The target is UPF0102 protein UX39_C0002G0045 from Candidatus Magasanikbacteria.

Target sequence: MAQGGNTKLTLGRWGEEQAAHYIRGLGFNVLERNFFARVGELDIVAQRHGVLNFFEVKTRRNASHGTHESVTAGKRHRFACAVRVYLQRRRVPHDHPCQCGVITVVGFPGGPCAITLWYLSTFDLTWF

Starting minibinder sequence: DVEWEVTLEGRTPEEEGLSITVRRKPSGVHAIARRGDRELFVLFIPRSNRAYASRLENARTVREVLDVFREVKNQ

Co-folded model of the target and the binder:
Amino acid sequence: MAQGGNTKLTLGRWGEEQAAHYIRGLGFNVLERNFFARVGELDIVAQRHGVLNFFEVKTRRNASHGTHESVTAGKRHRFACAVRVYLQRRRVPHDHPCQCGVITVVGFPGGPCAITLWYLSTFDLTWF
Amino acid sequence: DVEWEVTLEGRTPEEEGLSITVRRKPSGVHAIARRGDRELFVLFIPRSNRAYASRLENARTVREVLDVFREVKNQ
């Protein structure tokens, strides 16, 4: 049985573990991680209250360079395509409720970290 | 296992309809933002992140919570 005794987590893998742990505490059932398609990838697929959620996980060590925007239209397009591939391959009914979001983890192993989860389809994000 | 919680309501026209529930748990401080029935974001600051946890615990307005959220999200 392979234990993680000699396995070291990259920052990204650590961040994904933190994200998965955190959303389980929010009542999400994590269905899949690291789903890969030719057009893109999905870091976490999870379900809660009958809604299927697709999360991208972004991990950073620290704040702060003055860069304020990080998401491009191309990146969002590839994410949406990966969702469509997932729905097709897993035979998810076309009327099943779905939602996309981003989880940001700021920190590193052994240090303090902060986590956000926010949904991509909300108009209210302009308030932030 | 929630130690305490408070719900902050938006006060300005820009914040209309926004409510944020801040919860202290043994693991850290949790904020959930909603507009009506719609969940907008969740913010979690572990107890070990003392600076952000303190700011979130001491927030008295939705603006103060939003500032922490923006710093964490946009960094």
């Amino acid at each position: 049985m392979a234990q993680g005794g000699n396995t070291k987590l990259t920052l990204g893998r650590w961040g994904e573990e933190q994200a998965a742990h955190y959303i389980r505490g929010l009542g999400f059932n994590v269905l899949e991680r690291n789903f890969f398609a030719r057009v893109g990838e999905l870091d976490i697929v999870a379900q809660r209250h009958g809604v299927l959620n697709f999360f991208e996980v972004k991990t950073r060590r620290n704040a702060s360079h003055g860069t304020h925007e990080s998401v491009t239209a191309g990146k969002r397009h590839r994410f949406a395509c990966a969702v469509r591939v997932y729905l097709q391959r897993r035979r998810v009914p076309h009327d099943h409720p779905c939602q996309c979001g981003v989880i940001t983890v700021v920190g590193f192993p052994g240090g303090p970290c902060a986590i956000t989860l926010w949904y991509l389809s909300t108009f209210d994000l302009t308030w932030f | 296992d929630v130690e305490w919680e408070v719900t902050l309501e938006g006060r300005t026209p820009e914040e209309e309809g926004l409510s944020i529930t801040v919860r202290r748990k043994p693991s850290g401080v949790h904020a959930i933002a909603r507009r009506g029935d719609r969940e907008l974001f969740v913010l979690f600051i572990p107890r070990s992140n003392r600076a952000y946890a303190s700011r979130l615990e001491n927030a008295r307005t939705v603006r103060e919570v939003l500032d922490v959220f923006r710093e964490v999200k946009n960094q």

All structures and binding outcomes here come from computational prediction, and none has been measured.

## Variant 1: p.Lys73Trp

If we make p.Lys73Trp in the binder, do we lose affinity?

Result: Yes, predicted affinity falls relative to the starting design, which is our reference.

Lys73, in the binder's second helix, lies against the target's Trp118. Tryptophan keeps that contact, reaches target Thr67 and His68, and hydrogen-bonds to Ser70 and, through its own backbone, to Arg60. Other binder residues also gain contacts with target Thr122 and Trp127. These additions don't explain the loss, but they do show that a busier interface need not be a better one.

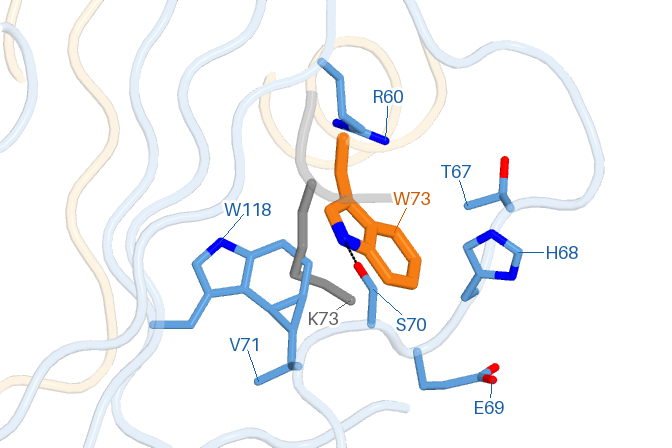
Close-up of p.Lys73Trp, with the old side chain in gray, the new one in orange, and target residues including Arg60, His68, Ser70 and Trp118 in blue. Throughout, dashed lines are the polar contacts of just the one model drawn; the text counts only contacts that most of the models share.

## Variant 2: p.Val72Asp

We need a binder at least as good as the reference. Does p.Val72Asp clear that bar?

Result: No, it is predicted to fall far short.

Binder Val72, also in the second helix, rests on Ala114 and Thr116 of a target strand, while its backbone hydrogen-bonds to target Arg60. With aspartate, the prediction finds no reliable way to seat the binder. A likely reason is that this snug spot forces the charged group to shed water without offering enough in return.

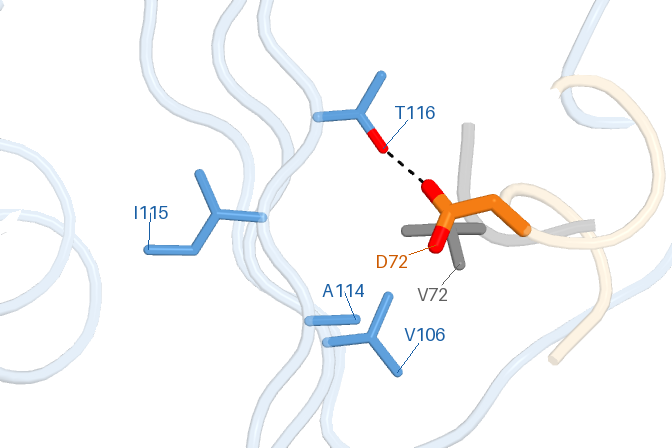
Close-up of p.Val72Asp with target Val106, Ala114, Ile115 and Thr116.

## Variant 3: p.Phe69Leu

Could you say whether p.Phe69Leu is a favorable change for binding the target?

Result: No, it is computed to be unfavorable.

From the same helix, binder Phe69 spans the target's Thr116, Trp118 and Phe128. Leucine only grazes the first two. Binder Leu40 and Val72 also lose their contacts with target Thr122 and Thr116, respectively, though binder Asn49 gains a hydrogen bond to the backbone of target Cys113. Leucine is hydrophobic too, but it seems to lack the reach and flat face needed to cover this partly aromatic patch.

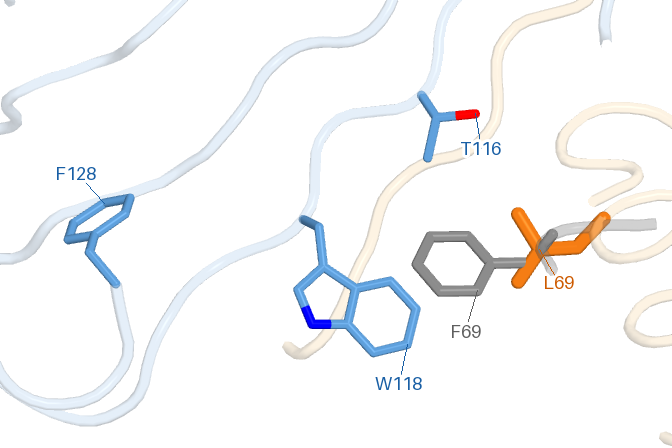
Close-up of p.Phe69Leu with target Thr116, Trp118 and Phe128.

## Variant 4: p.Leu40Asn

Is the p.Leu40Asn variant expected to keep, gain or lose binding?

Result: It is likely to lose binding.

Leu40 sits in the binder's fourth strand and touches Thr122 in a target loop. Asparagine hydrogen-bonds to that residue's backbone and meets target Phe123 and Trp127. Binder Lys73 also reaches Phe123, and binder Asn49 bonds to the target's Cys113 backbone. The contacts alone don't account for the decline, although a polar amide may be a poor substitute for leucine among aromatic neighbors.

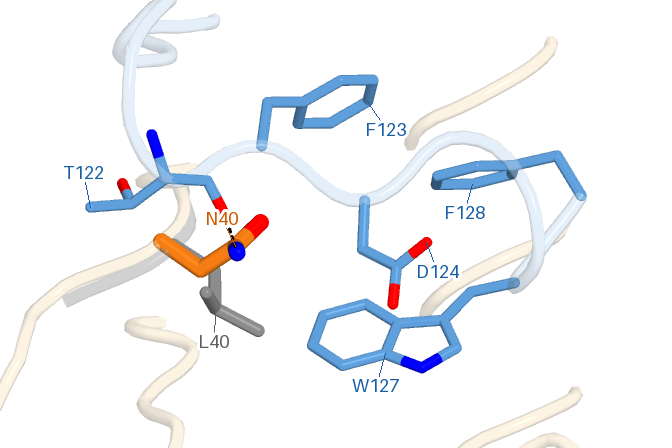
Close-up of p.Leu40Asn with target Thr122, Phe123 and Trp127.

## Variant 5: p.Phe41Leu

Is p.Phe41Leu something we'd regret ordering, binding-wise?

Result: Probably, since predicted binding gets worse.

Binder Phe41, next along the fourth strand, nestles against the target's Trp118 and Phe128, the same rings that binder Phe69 meets. The leucine variant yields no trustworthy arrangement of the complex, so its contacts can't be read. Plausibly, this cluster depends on a full aromatic ring at position 41 as well.

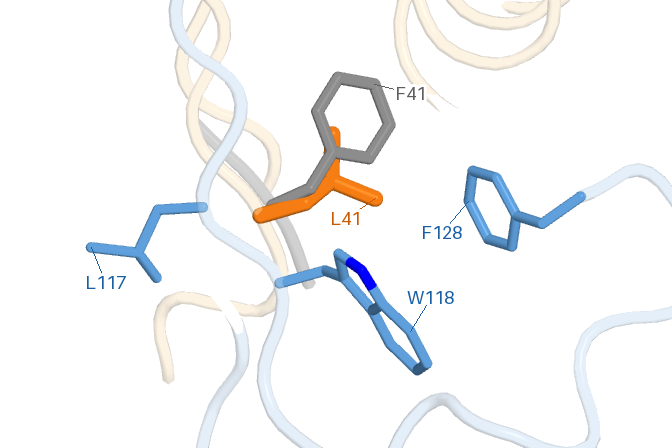
Close-up of p.Phe41Leu with target Leu117, Trp118 and Phe128.

## Variant 6: p.Phe69Val

Does p.Phe69Val leave the binder's affinity intact?

Result: No, predicted affinity drops sharply.

Removing the binder's ring from target Thr116, Trp118 and Phe128 this time leaves the binder's placement uncertain. Valine is shorter than leucine, and its branching close to the backbone suits a helix less well. The order of phenylalanine, then leucine, then valine suggests that position 69 needs enough bulk to bridge the gap to the target.

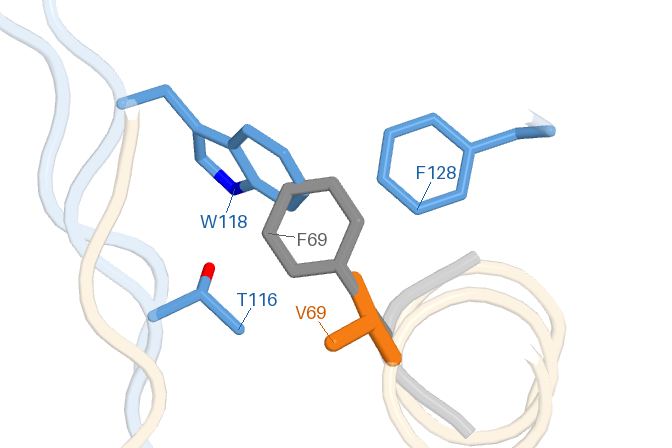
Close-up of p.Phe69Val with target Thr116, Trp118 and Phe128.

## Variant 7: p.Glu39Asp

If we make p.Glu39Asp, do we lose affinity?

Result: Yes, affinity is predicted to fall.

Glu39, in the binder's fourth strand, forms a salt bridge with target Arg48 and a hydrogen bond with target Tyr119. Aspartate still touches Tyr119 but makes neither polar interaction, and binder Leu40 slips off target Thr122. The charge is unchanged, so the likely problem is reach: one carbon less leaves the acid short of its partners.

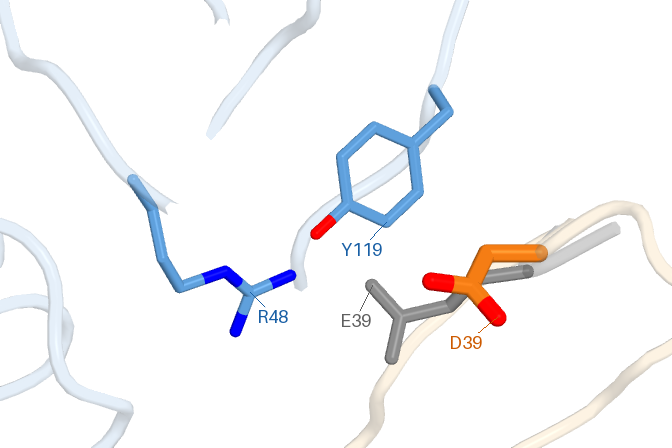
Close-up of p.Glu39Asp with target Arg48 and Tyr119.

## Variant 8: p.His30Met

Does p.His30Met give us a binder at least as good as the reference?

Result: No, it falls short in the prediction.

His30, in the binder's third strand, leans on Tyr22 and Leu26 of a target helix and hydrogen-bonds to the tyrosine. Methionine retains only Leu26. New contacts from binder Val42 to target Leu26 and from binder Asn49 to target Cys113 apparently don't compensate. Tyr22 seems to prefer a partner that offers both a surface to rest on and a polar atom for its hydroxyl.

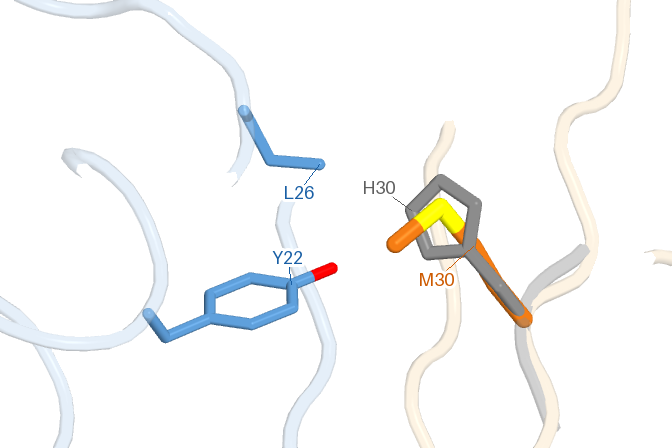
Close-up of p.His30Met with target Tyr22 and Leu26.

## Variant 9: p.Arg70Pro

Would p.Arg70Pro be a favorable change for binding?

Result: No, it is predicted to be strongly unfavorable.

Arg70 extends from the binder's second helix to hydrogen-bond with the backbone of target Trp127 and Phe128, and it lies against Phe128. With proline, no dependable complex emerges. Proline cannot donate those bonds, and it probably also distorts the helix that carries binder Phe69 and Val72. This variant can't separate the two effects.

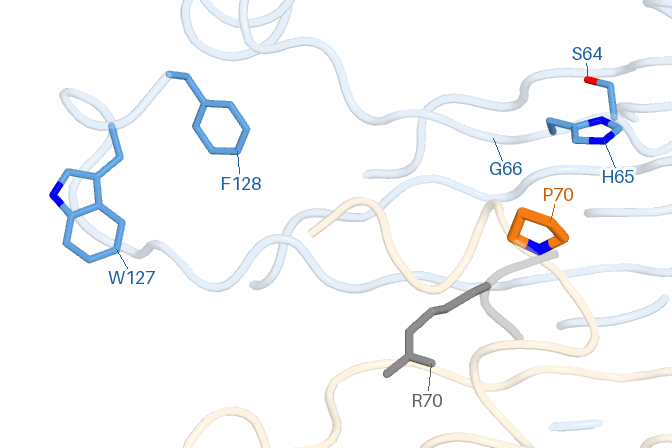
Close-up of p.Arg70Pro with target residues including Trp127 and Phe128.

## Variant 10: p.Pro46Ala

Should we expect p.Pro46Ala to keep, gain or lose binding?

Result: It is likely to gain binding, and it becomes the new reference.

The binder's fourth strand pairs with a target strand, with the backbones of binder Val42 and Phe44 bonded to target Leu117 and Ile115. Binder Pro46 touches target Cys113 but has no amide hydrogen with which to continue the pattern. Alanine keeps the contact and adds a backbone-to-backbone hydrogen bond with Cys113. That longer pairing probably explains the gain, even though binder Glu39 no longer rests on target Tyr119.

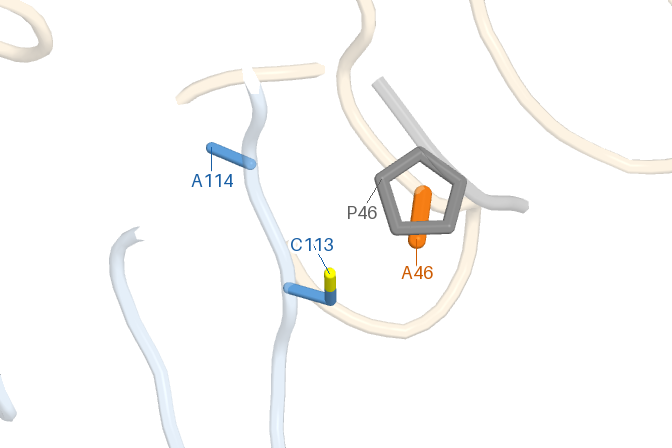
Close-up of p.Pro46Ala with target Cys113 and Ala114.

## Variant 11: p.Phe44Met/p.Val72Ala

Would we regret ordering p.Phe44Met/p.Val72Ala?

Result: Not really, as predicted binding is about unchanged. The reference stays as it is.

In the binder's pairing strand, Met44 preserves phenylalanine's contacts with target Tyr22 and Ile115, keeps the backbone bond, and adds Leu26. In the helix, Ala72 gives up target Ala114 and Thr116, while its backbone bonds to Arg60. Elsewhere, binder Tyr52 reaches Ala114, binder Ser48 bonds to the target's Gly111 backbone, and binder Val42 loses Tyr22. Each mutation may be harmless, or one may offset the other.

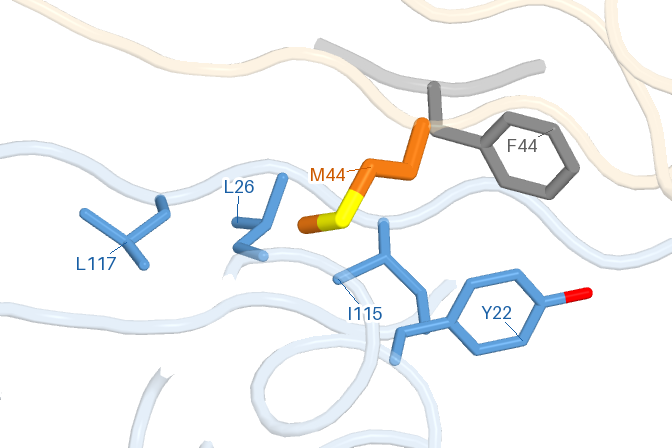
Close-up of p.Phe44Met with target Tyr22, Leu26, Ile115 and Leu117.

## Variant 12: p.Ser48Asn

Does p.Ser48Asn leave affinity intact?

Result: Predicted affinity actually increases, and this variant takes over as the reference.

Ser48, in the binder loop after the pairing strand, only brushes target Gly111, Pro112 and Cys113. Asparagine makes a hydrogen bond to the Gly111 backbone, and binder Glu39 regains its contact with target Tyr119. The longer polar side chain seems better placed to reach the backbone of this target loop, helping to secure the end of the pairing.

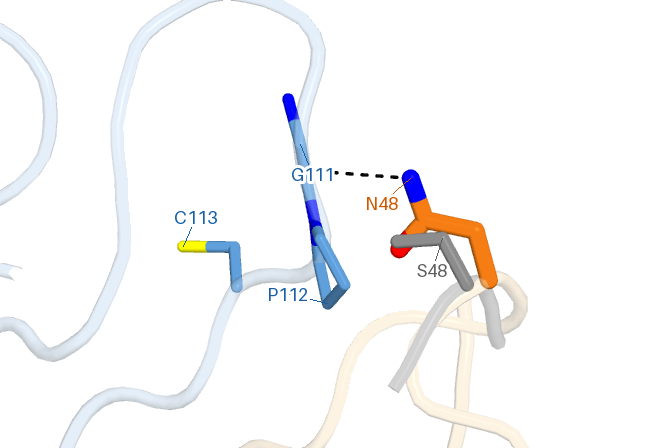
Close-up of p.Ser48Asn with target Gly111, Pro112 and Cys113.

## Variant 13: p.Arg38Lys

If we make p.Arg38Lys, does affinity suffer?

Result: No, predicted affinity is roughly kept. With no clear gain, the mutation is not carried forward.

In the reference, Arg38 of the binder's fourth strand hydrogen-bonds to the backbone of target Ser121. Lysine loses that bond and merely skims target Thr122, while binder Glu39 again leaves target Tyr119. The arginine's bond appears to contribute little, at least when the positive charge is preserved.

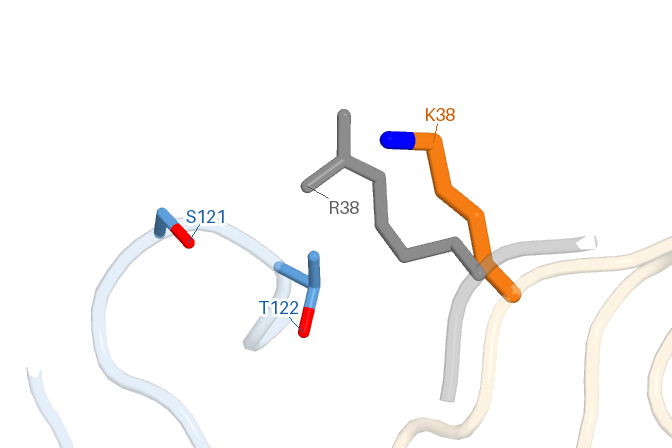
Close-up of p.Arg38Lys with target Ser121 and Thr122.

## Variant 14: p.Asn48Leu/p.Gln75Leu

We again want at least to match the reference. Does p.Asn48Leu/p.Gln75Leu clear that bar?

Result: No, it is computed to miss by a wide margin.

Binder Leu48 lies against target Gly111 and Pro112 but cannot make asparagine's hydrogen bond. At the binder's C-terminus, Leu75 keeps glutamine's backbone bond to target Arg60 and adds contacts with Ala63 and Val106. Losing the Gly111 bond is a plausible contributor, given variant 12, but the two mutations arrive together and neither can be blamed alone.

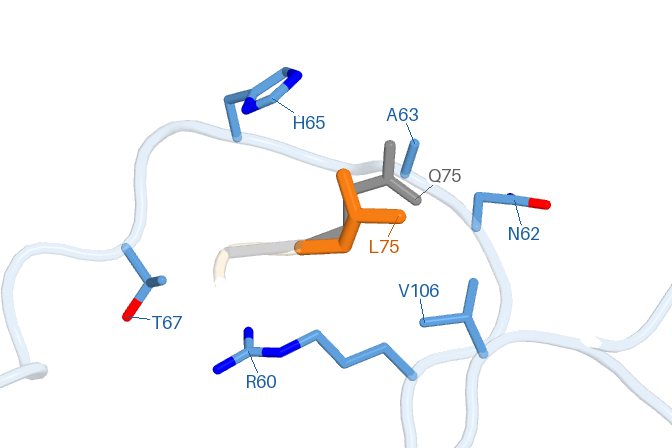
Close-up of p.Gln75Leu with target residues including Arg60, Ala63 and Val106.

## Variant 15: p.Phe44Ala

Could you say whether p.Phe44Ala favors binding?

Result: No, the prediction is unfavorable.

Binder Ala44 keeps the backbone bond to target Ile115 and still touches Tyr22, but it loses phenylalanine's side-chain contact with Ile115. Methionine kept that contact in variant 11, which held level, albeit with a second mutation present. Together they suggest that this position needs hydrophobic bulk, though perhaps not a ring.

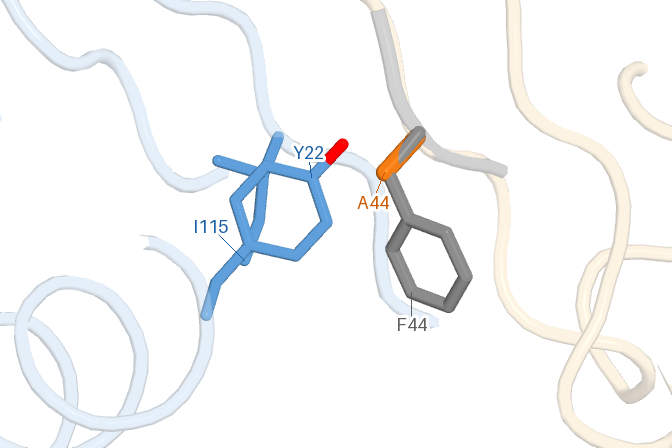
Close-up of p.Phe44Ala with target Tyr22 and Ile115.

## Variant 16: p.Val42Thr/p.Val68Leu

Is p.Val42Thr/p.Val68Leu expected to keep, gain or lose binding?

Result: It is likely to gain binding, and both mutations are carried forward.

In the reference, binder Val42 touches target Tyr22 and Leu26. Threonine, similar in shape and comfortable in a strand, trades those contacts for a hydrogen bond to Tyr22 and keeps the backbone bond to Leu117. Binder Glu39 loses its contact with target Tyr119. Position 68, in the binder's second helix, makes no lasting contact with the target as either valine or leucine, though leucine may stabilize the helix. The new bond is an appealing explanation, but neither mutation was tried alone.

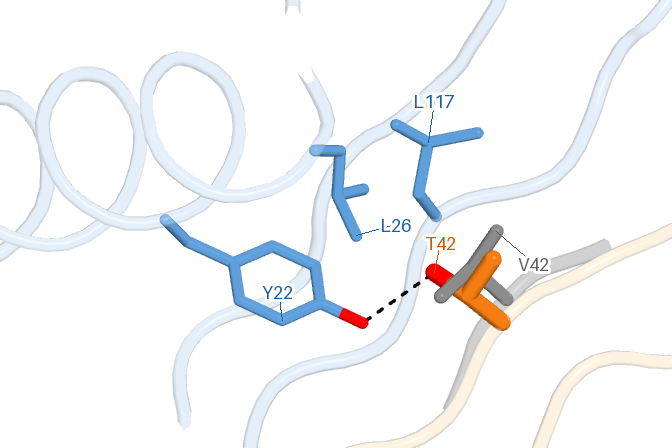
Close-up of p.Val42Thr with target Tyr22, Leu26 and Leu117.

## What the target wants

The best design overall is variant 16, which carries p.Val42Thr/p.Pro46Ala/p.Ser48Asn/p.Val68Leu. It is predicted to bind far better than the starting design, and its interface is modelled with confidence.

Final sequence: DVEWEVTLEGRTPEEEGLSITVRRKPSGVHAIARRGDRELFTLFIARNNRAYASRLENARTVREVLDLFREVKNQ

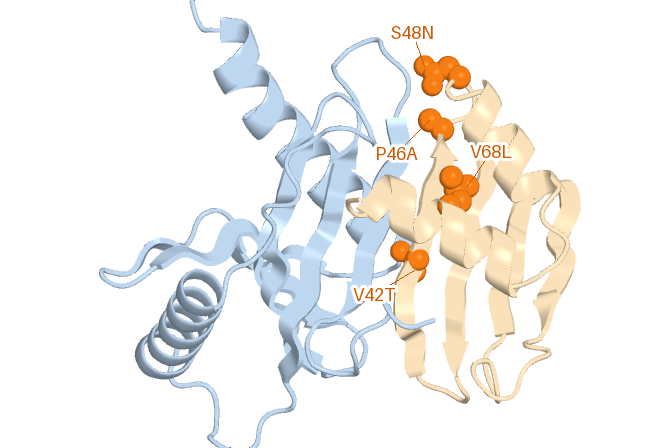
The whole final complex, with the target in pale blue, the binder in pale orange, and side chains that differ from the start as orange spheres.

The predictions favor a binder that pairs a strand with the target's, running backbone bonds from positions 42, 44 and 46 to target Leu117, Ile115 and Cys113. Position 46 does better with alanine's free backbone amide, and asparagine at 48 extends the hold to target Gly111.

Around that pairing, they favor phenylalanines at binder positions 41 and 69 against target Trp118, a large hydrophobic side chain at 44, and a small nonpolar one at 72. The preferred polar partners are binder Glu39, long enough to reach target Arg48, and binder His30, probably joined by Thr42, for target Tyr22. Binder Leu40, Arg70 and Lys73 each fare better than the one alternative tried, while position 38 accepts arginine or lysine.

The changes to avoid, by these predictions, are proline in the pairing strand or the contact helix, aspartate at 72, shorter side chains at 39, 41 or 69, alanine at 44, and the pair of leucines at 48 and 75. Extra contacts alone are a poor guide, since several variants gain them and are still predicted to bind less well.